The target is a DUF6894 domain-containing protein from Sphingobium.

Target sequence: MMMPKFRFQIDDGVENDDAWLDLPDLDAARMEAARFMGDMVRDSAVSLWQAGVLQLTAMDENGLYLFEITVMSMDAPALSKTRRS

Starting nanobody, numbered sequentially along the chain: EVQLLESGGGEVQPGGSLRLSCAASGFTVGSVDMRWYRQAPGKQREWVSTIKDDGITKYAESVKGRFTISRDNAKNTLYLQMSSLRAEDTAVYYCAKKVKYGDVLKLGDPIYYWGQGTLVTVKP

Computed backbone of the complex, before any changes:
């Protein structure tokens, strides 16, 4: 039995790479994508704060955009008025 | 089975040098992007350096000019040459393999594979 194939494009603040997964349906793809996003936040917290964003984009095997998960970080306005890079 | 085994950590004086090694098995080091990360006490793990499969190297700004990533494909080993070490470089250093462009993963497979880490202590 052949399962649907999904492509996750994964930007961890260092590189933008992708991977293919065989998953039974869209709900499974959403749950697995959430798990990967958790991994990225755990392992890329410094990058998250430097870049302000981490992102996963999901597509089907034909390149059709399905969903994305974005984690954003930002300082409160009081802190951001004196921001230094 | 992917395995990564770091070694070469130790104590060093400020301004000193160390070379870390990461012995890999279950894949070919030269065929993927390889990375070094580090985790200082009480801090999150942070990216240090990458060597891409085509040989291009990248460095975090904090280590640029002081650290050099390299590999020996015959020994299937990744290296990090560290020089001009500072107290701020004290950390457990990890080599890592992240999901390769175009990989086919199974449900539950990790996107990062990690070694056990090797401790580098730069004395104050």
């Amino acid at each position: 039995m052949m399962m649907p194939k999904f492509r996750f494009q994964i930007d961890d603040g260092v590189e933008n790479d992708d991977a293919w997964l065989d998953l039974p349906d869209l709900d499974a793809a959403r749950m697995e994508a959430a798990r990967f996003m958790g991994d990225m936040v755990r392992d890329s917290a410094v990058s998250l704060w430097q870049a302000g964003v981490l992102q996963l984009t999901a597509m089907d095997e034909n390149g059709l955009y399905l969903f994305e998960i974005t984690v954003m970080s930002m300082d409160a306005p009081a802190l951001s008025k004196t921001r230094r890079s | 089975e992917v395995q990564l085994l770091e070694s070469g950590g130790g104590e060093v004086q400020p301004g000193g040098s160390l070379r870390l090694s990461c012995a890999a098995s279950g894949f070919t080091v030269g065929s993927v992007d390889m990375r070094w990360y580090r985790q200082a006490p009480g801090k999150q793990r942070e990216w240090v350096s990458t060597i891409k499969d085509d040989g291009i190297t990248k460095y975090a700004e904090s280590v640029k000019g002081r650290f050099t990533i390299s590999r020996d494909n015959a020994k299937n080993t990744l290296y990090l040459q560290m020089s001009s070490l500072r107290a701020e470089d004290t950390a457990v250093y990890y080599c890592a393999k992240k999901v390769k462009y175009g990989d086919v993963l199974k449900l539950g497979d990790p996107i990062y594979y990690w070694g056990q880490g090797t401790l580098v202590t730069v004395k104050p």

All structures and binding effects described here are computed predictions, with no experimental measurements behind them.

The first design changes the binder's glycine 102 to glutamate, in CDR3. Predicted affinity rises. Gly102 forms a backbone hydrogen bond with target Asp18, whereas Glu102 rests against target Ala19 and hydrogen-bonds to the backbone of Trp20. The side chain may help anchor the loop to this strand, although the whole binder also shifts, gaining and losing contacts elsewhere. This design becomes the parent sequence.

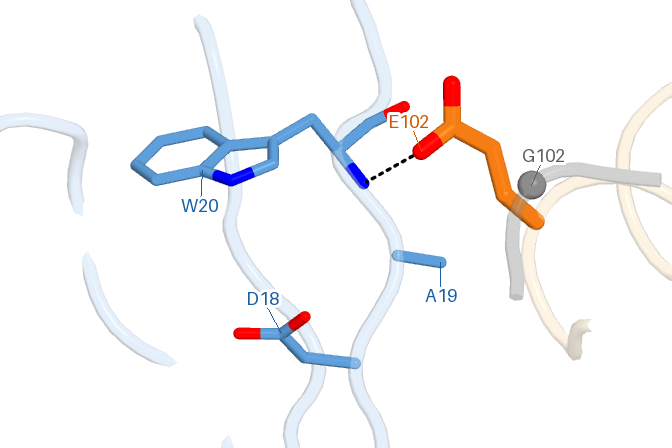
Glycine 102 (gray, old binder overlaid on the new pose) to glutamate (orange), with target Asp18, Ala19 and Trp20 (blue). These views use one predicted model apiece and draw its polar contacts as dashes; the description keeps to bonds found in a majority of the models.

In CDR2, changing lysine 52 to tyrosine is expected to reduce affinity. Both residues lie against target Glu15, and tyrosine adds a hydrogen bond to it, so the contacts alone do not explain the decline. Lys52 stays.

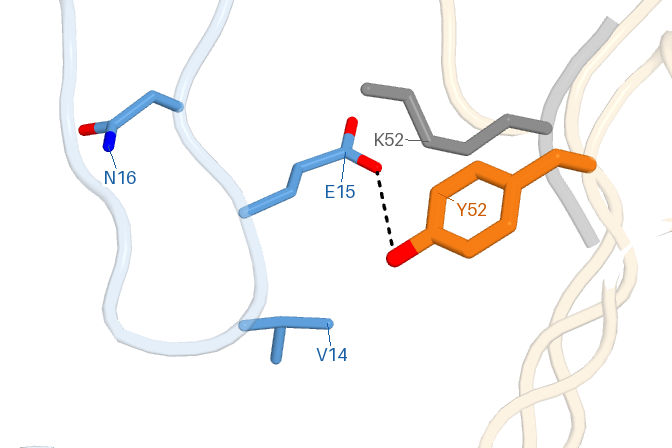
Lysine 52 to tyrosine, with target Val14, Glu15 and Asn16.

The next design changes glutamate 102 to phenylalanine and ranks far lower. The binder can no longer be placed reliably, so its contacts are unknown. Phenylalanine lacks a hydrogen-bonding side chain and may be too bulky beside target Ala19 and Trp20.

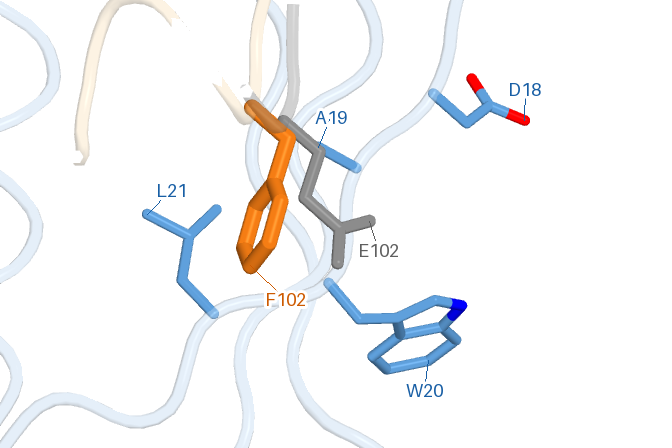
Glutamate 102 to phenylalanine, with target Asp18 through Leu21.

Changing lysine 98 to arginine, in CDR3, strengthens the modelled interaction. Arginine keeps the salt bridge to target Asp17 and also packs against that residue, while binder Ile111 gains contact with target Asp39. The broad guanidinium group probably fits this acidic site more closely than lysine's amine. Arg98 joins the parent sequence.

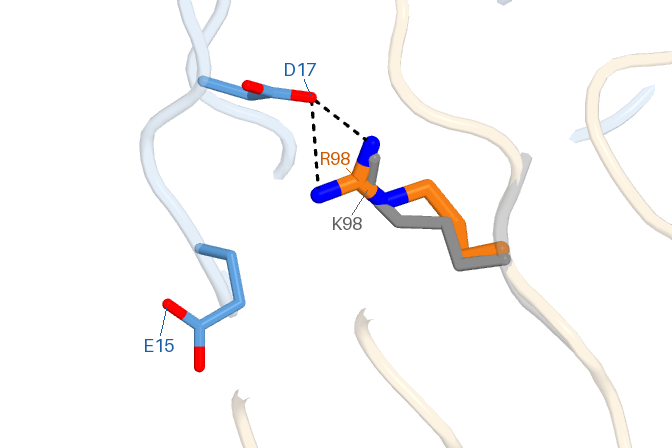
Lysine 98 to arginine, with target Glu15 and Asp17.

Two changes come together next: lysine 52 to leucine in CDR2 and aspartate 109 to leucine in CDR3. Predicted binding is improved. In the parent sequence Lys52 now forms a salt bridge with target Glu15; leucine keeps only the packing, and binder Lys58 takes over the bridge. Binder Asp33 also ceases to crowd Glu15 with its like charge. Position 109 makes no lasting target contact before or after. Neither change can be credited alone, and both are carried forward.

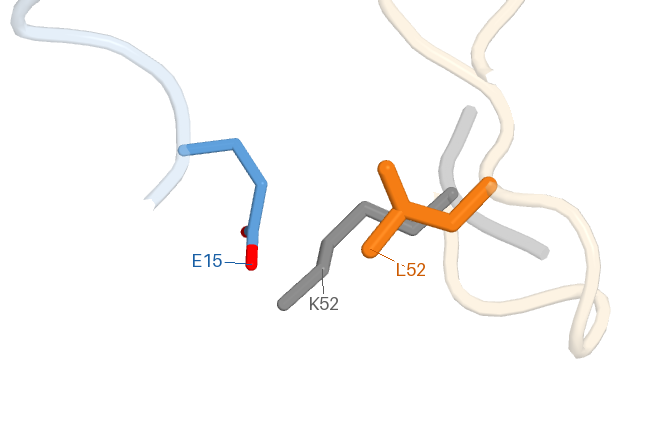
Lysine 52 to leucine, with target Glu15.

With a change of arginine 35 to serine, in CDR1, predicted affinity falls sharply. Arginine forms a salt bridge with target Asp12 and leans on Val14, whereas serine only grazes Glu15. Binder Leu52 and Lys58 also lose their hold on that glutamate. Both length and positive charge appear to matter here, and Arg35 is retained.

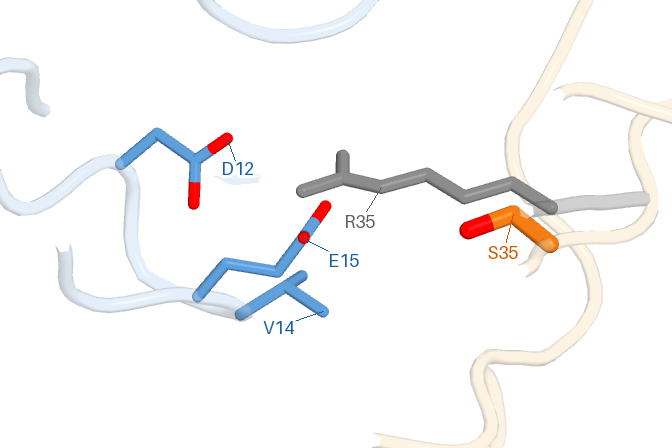
Arginine 35 to serine, with target Asp12, Val14 and Glu15.

Changing arginine 98 to glutamate makes the modelled interaction much weaker. The packing and salt bridge with target Asp17 disappear, and the new carboxylate sits near target Asp12 and Glu15. Replacing attraction with repulsion is the likely cause.

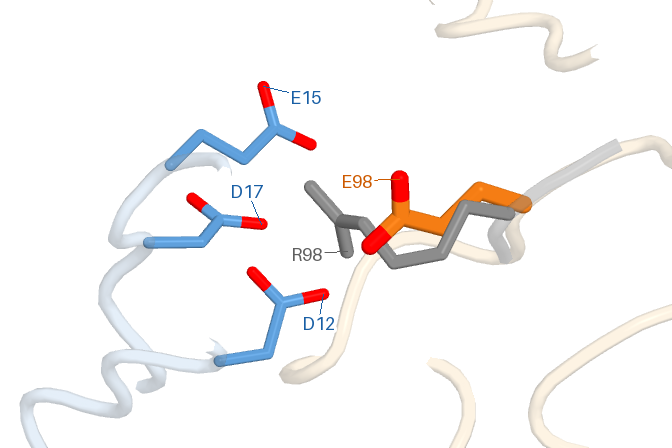
Arginine 98 to glutamate, with target Asp12, Glu15 and Asp17.

Further along CDR3, changing lysine 106 to arginine leaves predicted binding essentially unchanged. Either residue hydrogen-bonds to the backbone of target Trp20, and losing lysine's contact with target Leu21 seems to cost little. The parent sequence keeps Lys106.

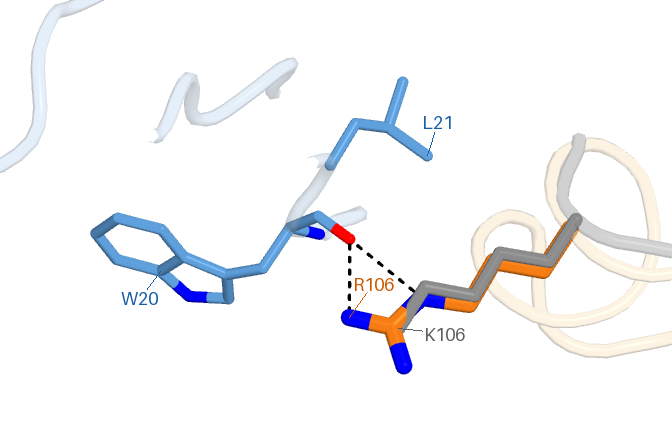
Lysine 106 to arginine, with target Trp20 and Leu21.

A design changing tyrosine 101 to valine, also in CDR3, ranks far lower. Tyrosine spans target Ile10 and Asp17 on the strands and Phe36 and Met40 on a helix. Valine keeps the backbone hydrogen bond to Asp17 and much of the packing, but falls short of Met40, and nearby salt bridges rearrange. It is probably too small to fill this largely hydrophobic space.

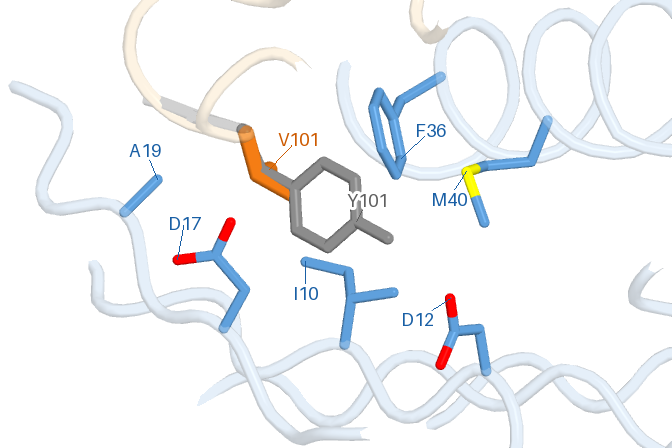
Tyrosine 101 to valine, with target Ile10, Asp17, Phe36 and Met40.

Changing glutamate 102 to histidine is expected to reduce affinity. Histidine preserves the contact with target Ala19 and the hydrogen bond to the Trp20 backbone, and adds packing against Trp20. However, binder Lys106 loses its own bond to that backbone, which suggests that the ring disturbs how the loop sits.

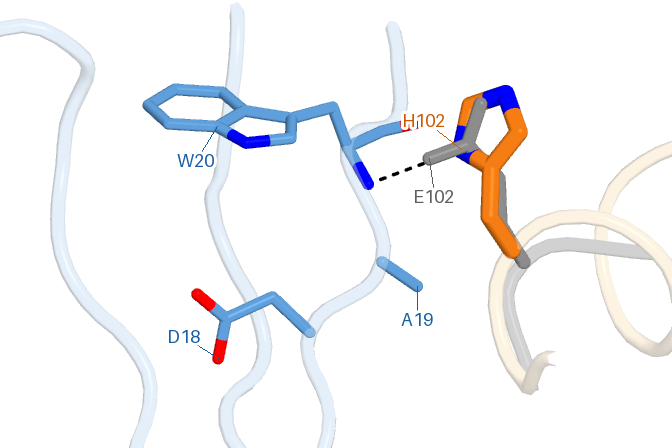
Glutamate 102 to histidine, with target Asp18, Ala19 and Trp20.

At the same position, the next design changes glutamate 102 to tyrosine. Predicted binding is greatly reduced. The ring lies against target Ala19 and Trp20, but neither it nor binder Lys106 hydrogen-bonds to the Trp20 backbone. Extra packing apparently cannot replace these bonds, and Glu102 stays.

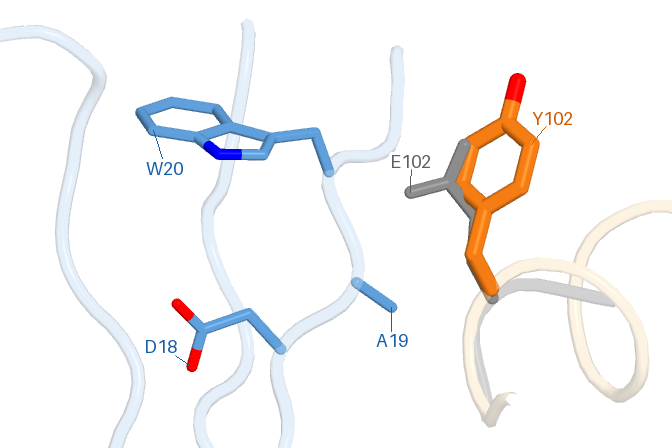
Glutamate 102 to tyrosine, with target Asp18, Ala19 and Trp20.

Near the end of CDR3, changing isoleucine 111 to proline causes a large fall in predicted affinity. Isoleucine covers the target's helical residues Phe36, Asp39, Met40 and Asp43, while proline reaches only Met40 and Asp43. Proline may also constrain the loop, and a new contact between binder Trp114 and target Val46 does not compensate.

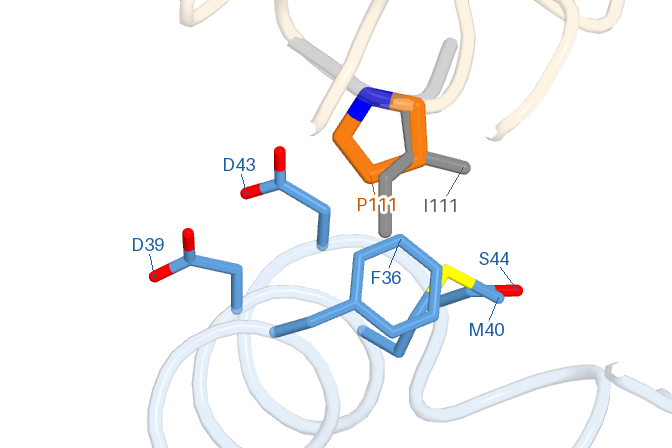
Isoleucine 111 to proline, with target Phe36, Asp39, Met40 and Asp43.

A design changing aspartate 33 to proline, in CDR1, ranks about level with the parent sequence. Aspartate only brushes target Glu15, whereas proline sits against it. That glutamate gains salt bridges to binder Arg35 and Arg98 but loses the one to Lys58, so the effects may cancel. The change is not kept.

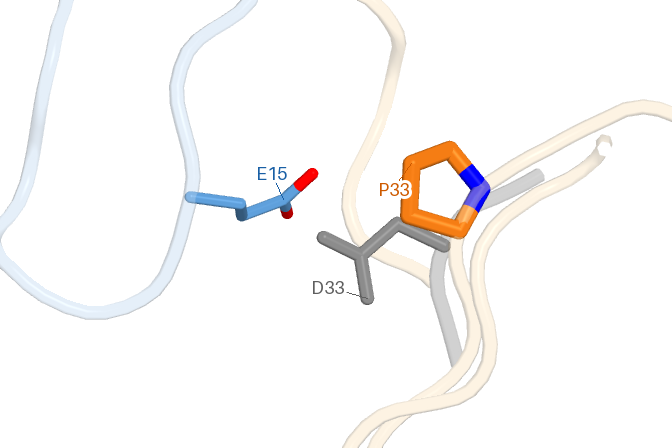
Aspartate 33 to proline, with target Glu15.

Changing arginine 98 to tyrosine is expected to reduce affinity severely. No dependable binding arrangement emerges, so new contacts cannot be assigned. A neutral ring cannot reproduce arginine's salt bridge with target Asp17, consistent with a need for positive charge here.

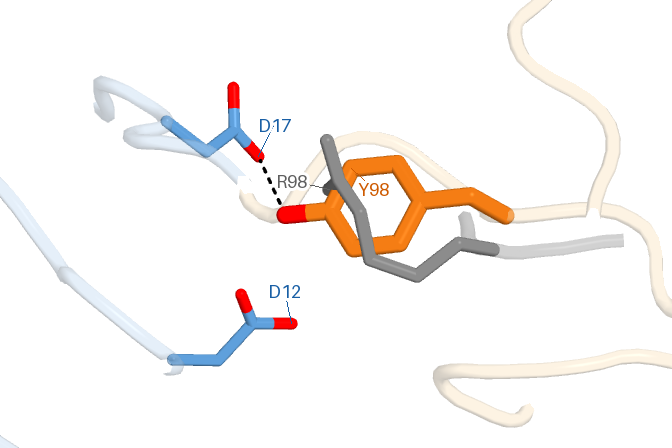
Arginine 98 to tyrosine, with target Asp12 and Asp17.

Another design combines leucine 52 to lysine with tyrosine 101 to leucine. The modelled interaction gets much weaker. Lys52 scarcely reaches target Glu15, where leucine was packed. Leu101 gains target Asp18 and Ala19 but loses Met40. Meanwhile binder Arg98 lets go of target Asp17, and binder Glu102 loses its bond to the target backbone. The loss of Met40 echoes the valine design, but the effects of the two changes cannot be separated. Neither is kept.

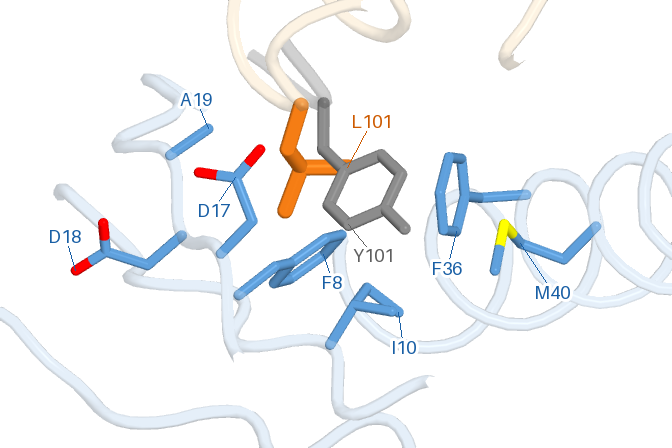
Tyrosine 101 to leucine, with target Ile10, Asp17, Asp18, Ala19, Phe36 and Met40.

After a change of leucine 105 to histidine, in CDR3, predicted affinity falls steeply. Histidine retains leucine's contacts with target Leu21 and Phe36 and adds packing and a hydrogen bond with Glu32. However, binder Lys106 loses its bond to target Trp20, and binder Leu52 and Lys58 disengage from target Glu15. A polar ring may fit poorly between hydrophobic neighbours and displace the loop.

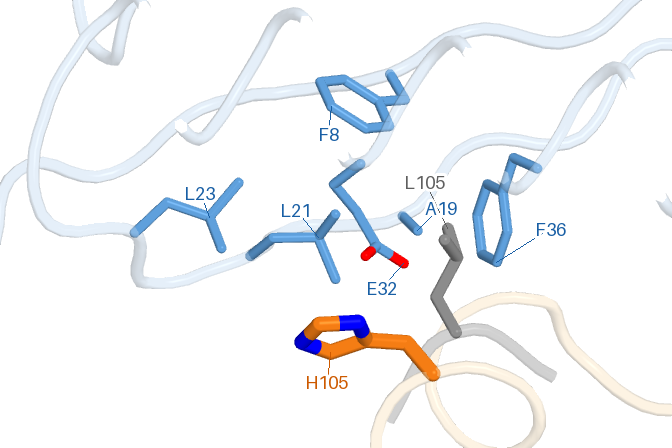
Leucine 105 to histidine, with target Leu21, Glu32 and Phe36.

The best design overall carries lysine 52 to leucine, lysine 98 to arginine, glycine 102 to glutamate and aspartate 109 to leucine. It ranks far higher than the starting nanobody, and its interface is predicted with confidence.

Final sequence: EVQLLESGGGEVQPGGSLRLSCAASGFTVGSVDMRWYRQAPGKQREWVSTILDDGITKYAESVKGRFTISRDNAKNTLYLQMSSLRAEDTAVYYCAKRVKYEDVLKLGLPIYYWGQGTLVTVKP

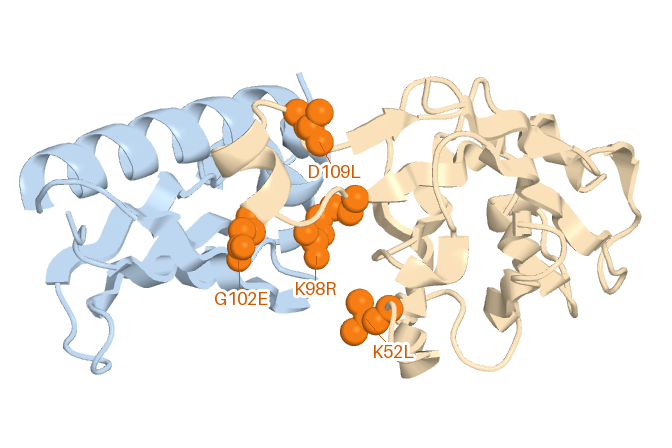
The final complex, with the target pale blue, the binder pale orange and side chains that differ from the start as orange spheres.

For this target, the predictions favor long, positively charged side chains facing its acidic stretch: binder Arg35 against target Asp12, and Arg98, in preference to lysine, against target Asp17. Binder Leu52 and Lys58 meet target Glu15, although Leu52 is favored only as tested together with Leu109.

The predictions also favor hydrophobic bulk in CDR3 around target Phe36: a large aromatic Tyr101 reaching target Met40, an aliphatic Leu105 beside target Leu21, and Ile111 along the helix. Binder Glu102 and either lysine or arginine at 106 supply hydrogen bonds to the backbone of target Trp20. The binder changes to avoid are a short neutral residue at 35, tyrosine at 52, an acidic or aromatic residue at 98, a small side chain at 101, aromatic rings at 102, histidine at 105 and proline at 111.